Engineer: The target is a NUDIX hydrolase from Chloroflexota.

Target sequence: MSQPSRPFQTLSSRIVWACPWYRVRQDTILTPDGRSGEYNVVEKADAVWIVPVTPEGEIVMVYQYRYTIDTWCWEVPAGSLEAGQTLEEAARLELWQEVGGVAAQLEYVGRFYLANGICNEVGHIFLATGVVLGEPRHEPAEVMSVHRHPATKALDMARSGQISDGPSALALLLCAERLATLQPEQAVRPGGF

Starting minibinder: MFDSEEHLRRMREAVRKYPDDKLIKVLRDALEAYEKSKHEEVRRRYAALAKVLYEEFLERMAR

Modelled complex:
Amino acid sequence: MSQPSRPFQTLSSRIVWACPWYRVRQDTILTPDGRSGEYNVVEKADAVWIVPVTPEGEIVMVYQYRYTIDTWCWEVPAGSLEAGQTLEEAARLELWQEVGGVAAQLEYVGRFYLANGICNEVGHIFLATGVVLGEPRHEPAEVMSVHRHPATKALDMARSGQISDGPSALALLLCAERLATLQPEQAVRPGGF
Amino acid sequence: MFDSEEHLRRMREAVRKYPDDKLIKVLRDALEAYEKSKHEEVRRRYAALAKVLYEEFLERMAR
Repeated sequence: MSQPSRPFQTLSSRIVWACPWYRVRQDTILTPDGRSGEYNVVEKADAVWIVPVTPEGEIVMVYQYRYTIDTWCWEVPAGSLEAGQTLEEAARLELWQEVGGVAAQLEYVGRFYLANGICNEVGHIFLATGVVLGEPRHEPAEVMSVHRHPATKALDMARSGQISDGPSALALLLCAERLATLQPEQAVRPGGF
Repeated sequence: MFDSEEHLRRMREAVRKYPDDKLIKVLRDALEAYEKSKHEEVRRRYAALAKVLYEEFLERMAR
């Protein structure tokens, strides 16, 4: 027995707003004490966040302008699932699209809710290792730039509050122990095999 | 736009540094990503990675 019974009853639902990226469902509900009420739910596709690590052991991040808050944020690559995608497929596609990256290995790290009192979006975190970067694919008008940081610096940024994008900070911190045990790809071994 | 030659060169450089066990594991994972992906861009990228890995495997076998 892991959870109590559902405390609210949904009496009716309707979509009150929609755009290409999300919609808002408005529910008429019965509260636990029997009163009618209203609950608005932002419905959004699940999304992936990817912590990309180069063969040299560097974390790949983007510095992105966010219109909604009119500021620049340090972030890891991320994007919403498209219909029919698996989580791994979405992670590989977003990594390619945002930083031109191709991962040797991809590990599922965990999940979280972005804004559980407002939105039903589930975020999924991947660690991508052996990431070989192609050319950055940002527009000439640039709303983002691609950066490499030593893993220790990226983790210090997350720990010190320099990463104000919550999902990006969480993704880095959840990978911290894994990152501490990674070995950077070494120079070609002389005569070896 | 297309810097696929430079990207392939970077892949080869990274792959040459892999230990034998990692080379085999990463090749298997790249083929799986290719096989299971519906997106042409992902398929193309992981096919390219798999080819680079396989070529390196063959070179090591020839030594």

Analyst: All structures and binding effects here are model predictions, so experiments might show something different.

Engineer: What do D3K, in the binder's opening loop, and D29L, in helix 2, do together?

Analyst: Predicted affinity decreases sharply. Binder Asp3 lies against the like-charged target Glu135, and Asp29 grazes target Ala104 and Gln105. Lysine would seem to suit Glu135, yet the variant has no reliable placement, so the contacts don't explain the loss.

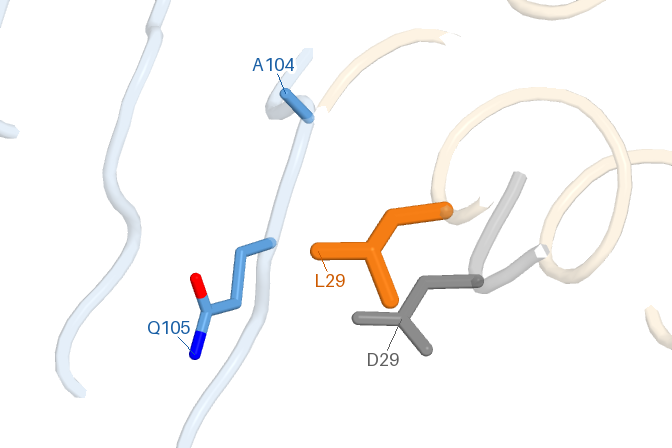
D29L beside target Ala104 and Gln105, with the old side chain gray, the new one orange and target residues blue. Dashes in these pictures mark polar contacts in a single prediction; the text goes by what most predictions agree on, which may be fewer bonds.

Engineer: What about K22H in helix 2 with L49M in helix 3?

Analyst: The pair is expected to hurt badly. Binder Lys22 forms a salt bridge with target Glu185, and Leu49 rests on target Val102. Mostly neutral histidine and flexible methionine could weaken either contact, but no dependable pose emerges.

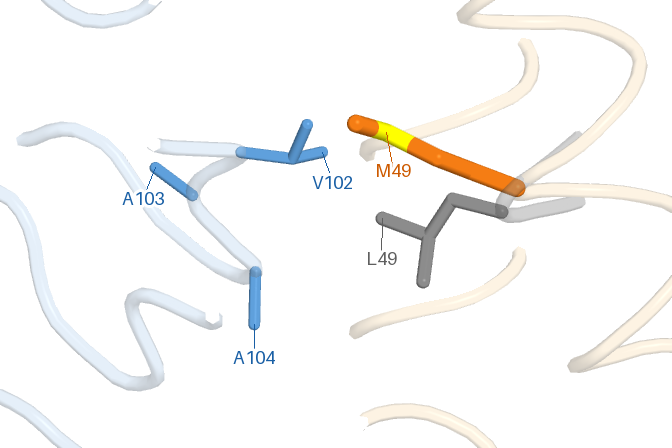
L49M overlaid on the starting pose, with target Val102, Ala103 and Ala104.

Engineer: And Y46L alone, in helix 3?

Analyst: It comes out far behind in the prediction. Binder Tyr46 lies against target Arg92 and Val102, hydrogen bonding to Arg92 and the Ala103 backbone. Leucine lacks both ring and hydroxyl, which may be why the binding mode becomes uncertain.

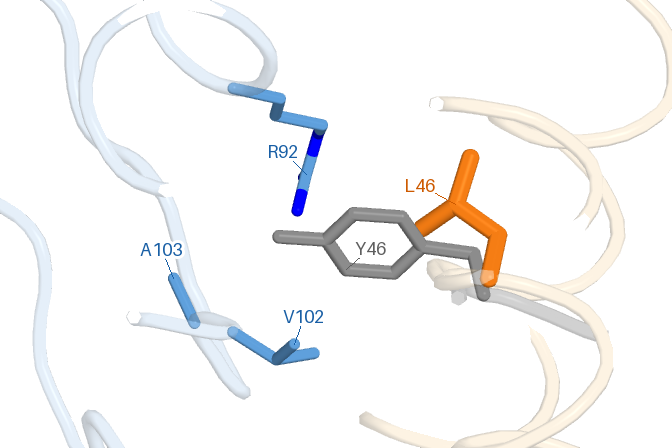
Y46L overlaid on the starting pose, with target Arg92, Val102 and Ala103.

Engineer: How does K22Q fare?

Analyst: It is predicted to diminish binding greatly, leaving no trustworthy pose. Glutamine cannot form the salt bridge to target Glu185. Lost positive charge would fit both this result and the histidine variant.

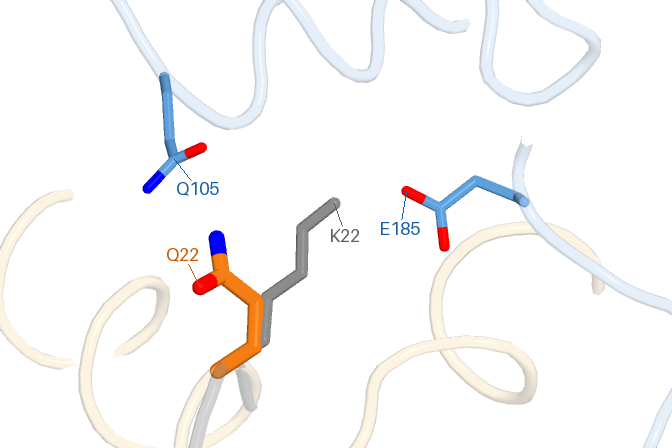
K22Q overlaid on the starting pose, with target Gln105 and Glu185.

Engineer: What does K25A do, further along helix 2?

Analyst: Predicted affinity decreases steeply, and the binder's placement becomes doubtful. Its Lys25 only brushes target Gln105, so direct contacts offer little explanation.

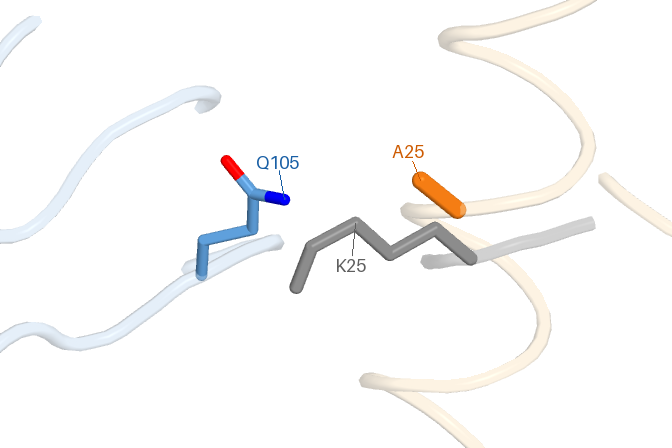
K25A beside target Gln105.

Engineer: Suppose K17M, in helix 1, accompanies K22Q.

Analyst: That is predicted to destabilize the complex severely. Binder Lys17 leans on target Gln186 and Ala187, while methionine's contacts cannot be assigned reliably. K22Q alone already falls far behind, so the effect of K17M is unknown.

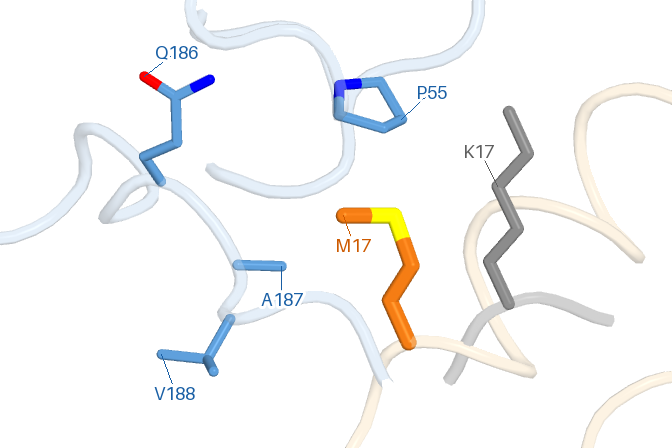
K17M with target Pro55, Gln186, Ala187 and Val188.

Engineer: What about R10V in helix 1?

Analyst: It is expected to hurt considerably. Binder Arg10 hydrogen bonds to the backbone of target Leu133 and pairs with Glu135. Valine's side chain can do neither and suits helices less well, plausibly explaining the lack of a clear pose.

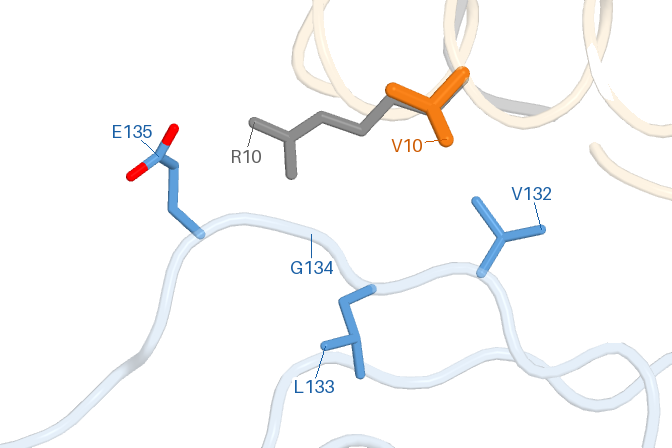
R10V overlaid on the starting pose, with target Val132, Leu133, Gly134 and Glu135.

Engineer: And R45A in helix 3?

Analyst: Predicted affinity increases greatly. Binder Arg45 lies against target Trp96 and Val102. Alanine keeps the Trp96 contact, and binder Lys38 gains a salt bridge to target Glu89. A methyl group probably fits this nonpolar patch better than a long, charged side chain. This variant becomes the template, the design that replacements are now made on.

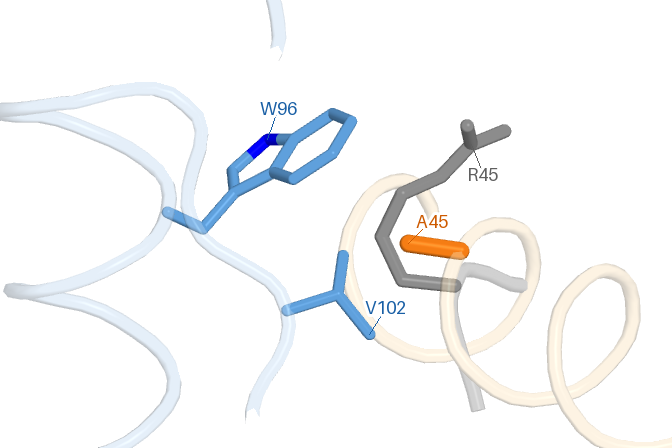
R45A beside target Trp96 and Val102.

Engineer: This step combines H7L in helix 1 with D29N in helix 2. What happens?

Analyst: Together they are predicted to boost binding. In the template, binder His7 touches target Val132, Leu133 and Gly134 and hydrogen bonds to the Val132 backbone. Leucine gives up that bond and nestles against target Trp96, Val132 and Gly134. Binder Asn29 donates a hydrogen bond to the target's Ala104 backbone, where aspartate hardly made contact. Either the nonpolar packing or the new bond could be responsible, and both replacements join the template.

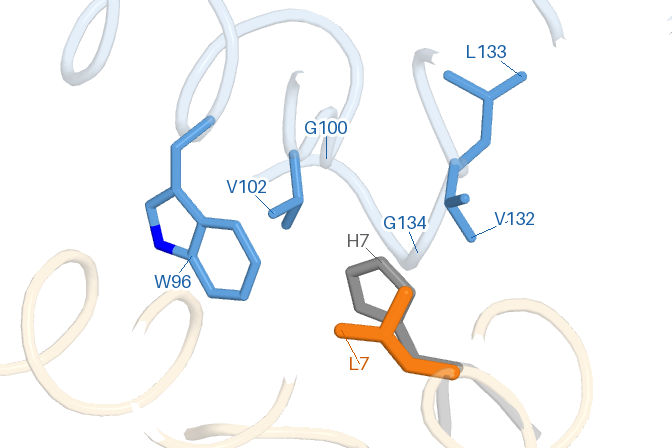
H7L among target Trp96, Gly100, Val102, Val132, Leu133 and Gly134.

Engineer: How does A33Q, in helix 2, compare?

Analyst: It falls far behind the template in the prediction. Binder Ala33 sits against target Arg92. Glutamine keeps that contact and adds hydrogen bonds to target Glu88 and Arg92, but binder Leu49 loses target Val102. The longer side chain may wedge the surfaces apart, costing more than the bonds repay.

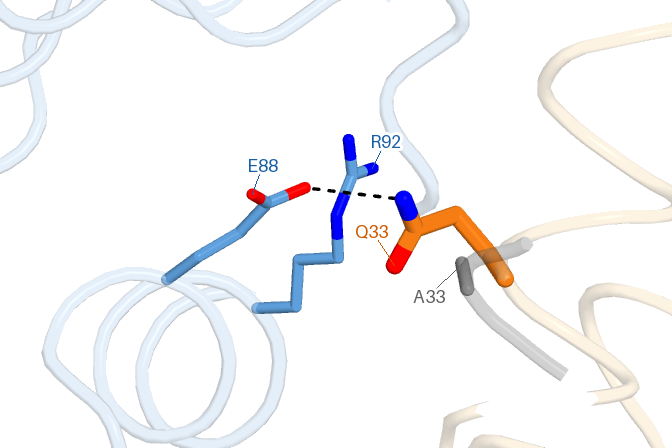
A33Q beside target Glu88 and Arg92.

Engineer: What about H39N, in the loop before helix 3?

Analyst: Predicted affinity is essentially unchanged. Both side chains rest on target Leu93, suggesting the ring is dispensable. The template keeps His39.

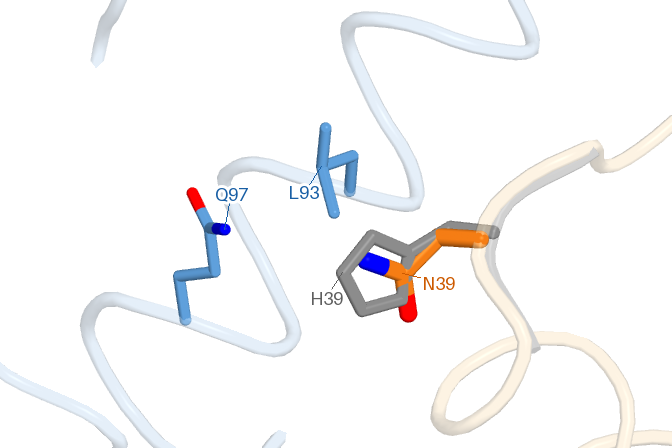
H39N beside target Leu93 and Gln97.

Engineer: And K17R in helix 1?

Analyst: It comes out about level in the prediction. Binder Lys17 now only skims target Glu185 and Gln186, while arginine forms a salt bridge with target Glu56. Competition from water may cancel the benefit. The template retains lysine.

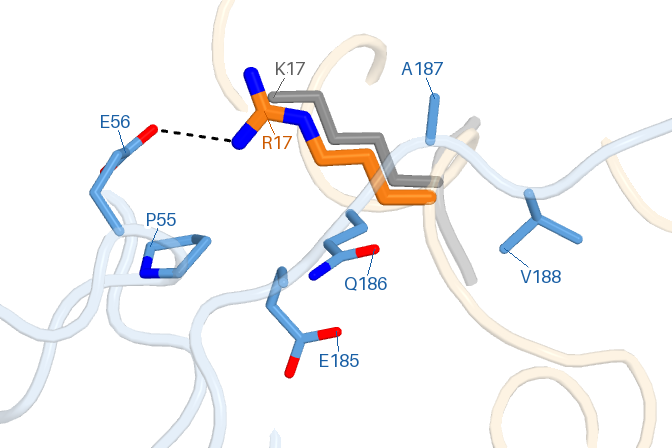
K17R with target Pro55, Glu56 and Glu185 through Val188.

Engineer: What follows from M1D at the N-terminus plus M11Y in helix 1?

Analyst: They are predicted to diminish binding sharply. Binder position 1 has no lasting target contact with either side chain. Tyr11 touches target Val102 and Val132 as methionine does, but binder Ala14 loses target Pro55. The rigid ring may shift helix 1, though this step doesn't isolate it.

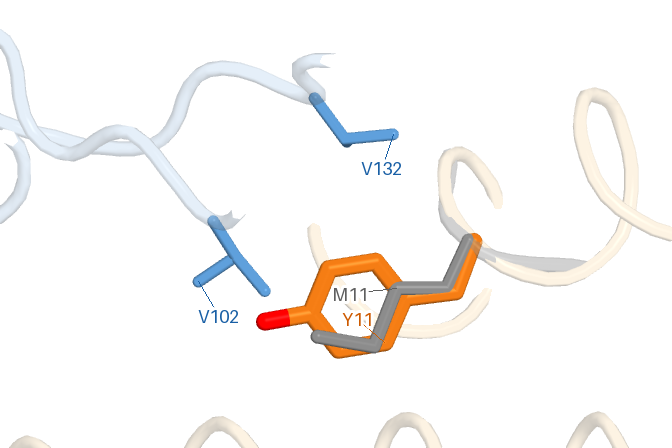
M11Y beside target Val102 and Val132.

Engineer: How about M1Q with K38Y, in the loop after helix 2?

Analyst: That combination is expected to hurt. Binder Gln1 gains a hydrogen bond from its backbone to target Arg137. Binder Tyr38 hydrogen bonds to target Glu82 and Gln85 and lies against the latter, but lysine's salt bridge to target Glu89 is gone. That loss may outweigh the additions, although either replacement could be responsible.

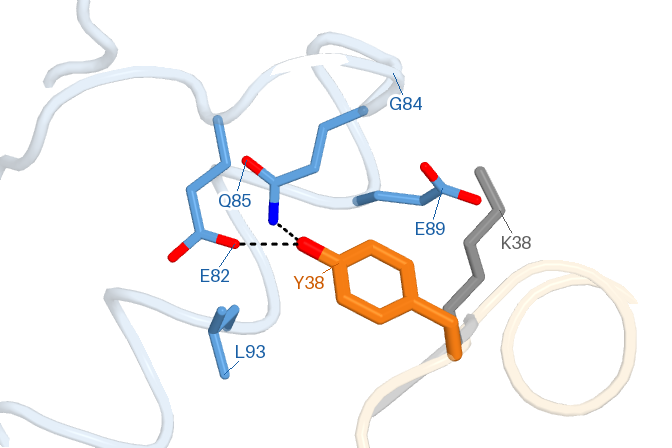
K38Y with target Glu82, Gly84, Gln85, Glu89 and Leu93.

Engineer: What do L7R in helix 1 and Y46W in helix 3 give?

Analyst: Predicted affinity decreases drastically, with no credible pose. Arginine brings charge to where binder Leu7 meets target Trp96 and Val132. Tryptophan adds bulk and removes the hydroxyl where binder Tyr46 bonds to target Arg92 and Ala103. Either could disrupt the fit.

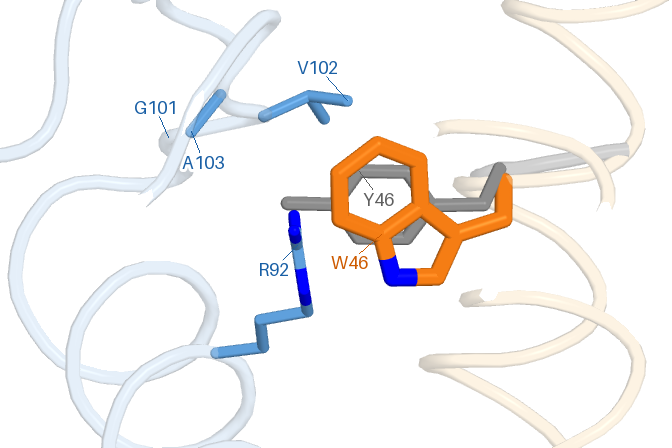
Y46W overlaid on the template's pose, with target Arg92, Gly101, Val102 and Ala103.

Engineer: And the loop replacement H39D together with Y46L?

Analyst: They are predicted to destabilize the complex greatly, leaving its arrangement unresolved. Aspartate puts a charge where binder His39 meets target Leu93, and leucine again removes the tyrosine's hydrogen bonds. Y46L alone falls far behind the starting design, so it may suffice here too.

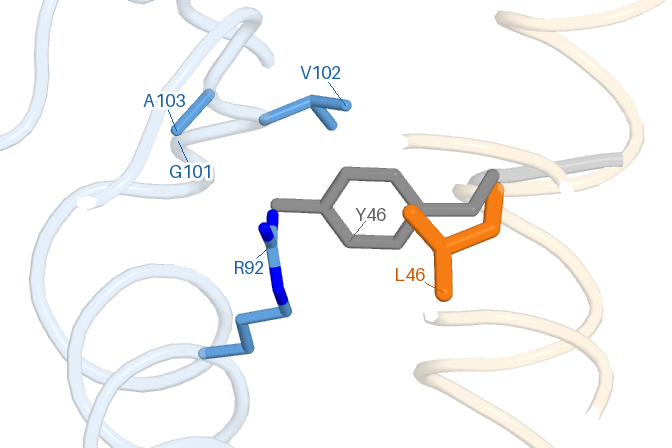
Y46L overlaid on the template's pose, near target Arg92, Gly101, Val102 and Ala103.

Engineer: Which design is best overall?

Analyst: The template carrying H7L, D29N and R45A comes out far ahead of the start in the prediction, with a confidently modelled interface.

Its sequence: MFDSEELLRRMREAVRKYPDDKLIKVLRNALEAYEKSKHEEVRRAYAALAKVLYEEFLERMAR

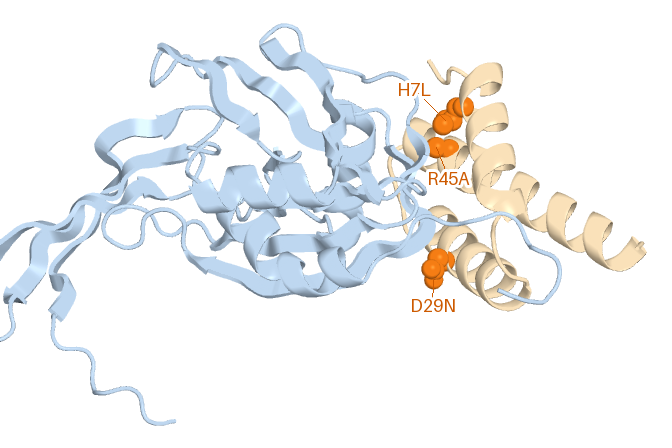
The whole final complex, with the target pale blue, the binder pale orange and side chains that differ from the start as orange spheres.

Engineer: So what does this target want from a binder?

Analyst: The predictions favor nonpolar side chains over target Trp96, Val102 and Val132, supplied by binder Leu7, Met11, Ala45 and Leu49. Alanine in place of arginine at 45 has the clearest support, since Leu7 comes out ahead only as tested with Asn29, which bonds to the target's Ala104 backbone.

Around target Arg92, they favor tyrosine at binder position 46, for both packing and hydrogen bonding, and a small residue at 33. They also support binder Arg10 reaching the target's Leu133 backbone and, less directly, binder Lys38 pairing with target Glu89. The binder's Lys22 and Lys25 matter in the starting design, though neither is a main contact in the final one. Its position 17 tolerates arginine, and 39 tolerates asparagine.

The predictions argue against replacing binder Tyr46 or enlarging Ala33 and, from paired replacements only, against charge at 7 or a bulky ring at 11. Extra hydrogen bonds are not expected to help when they come at the cost of existing packing or a salt bridge.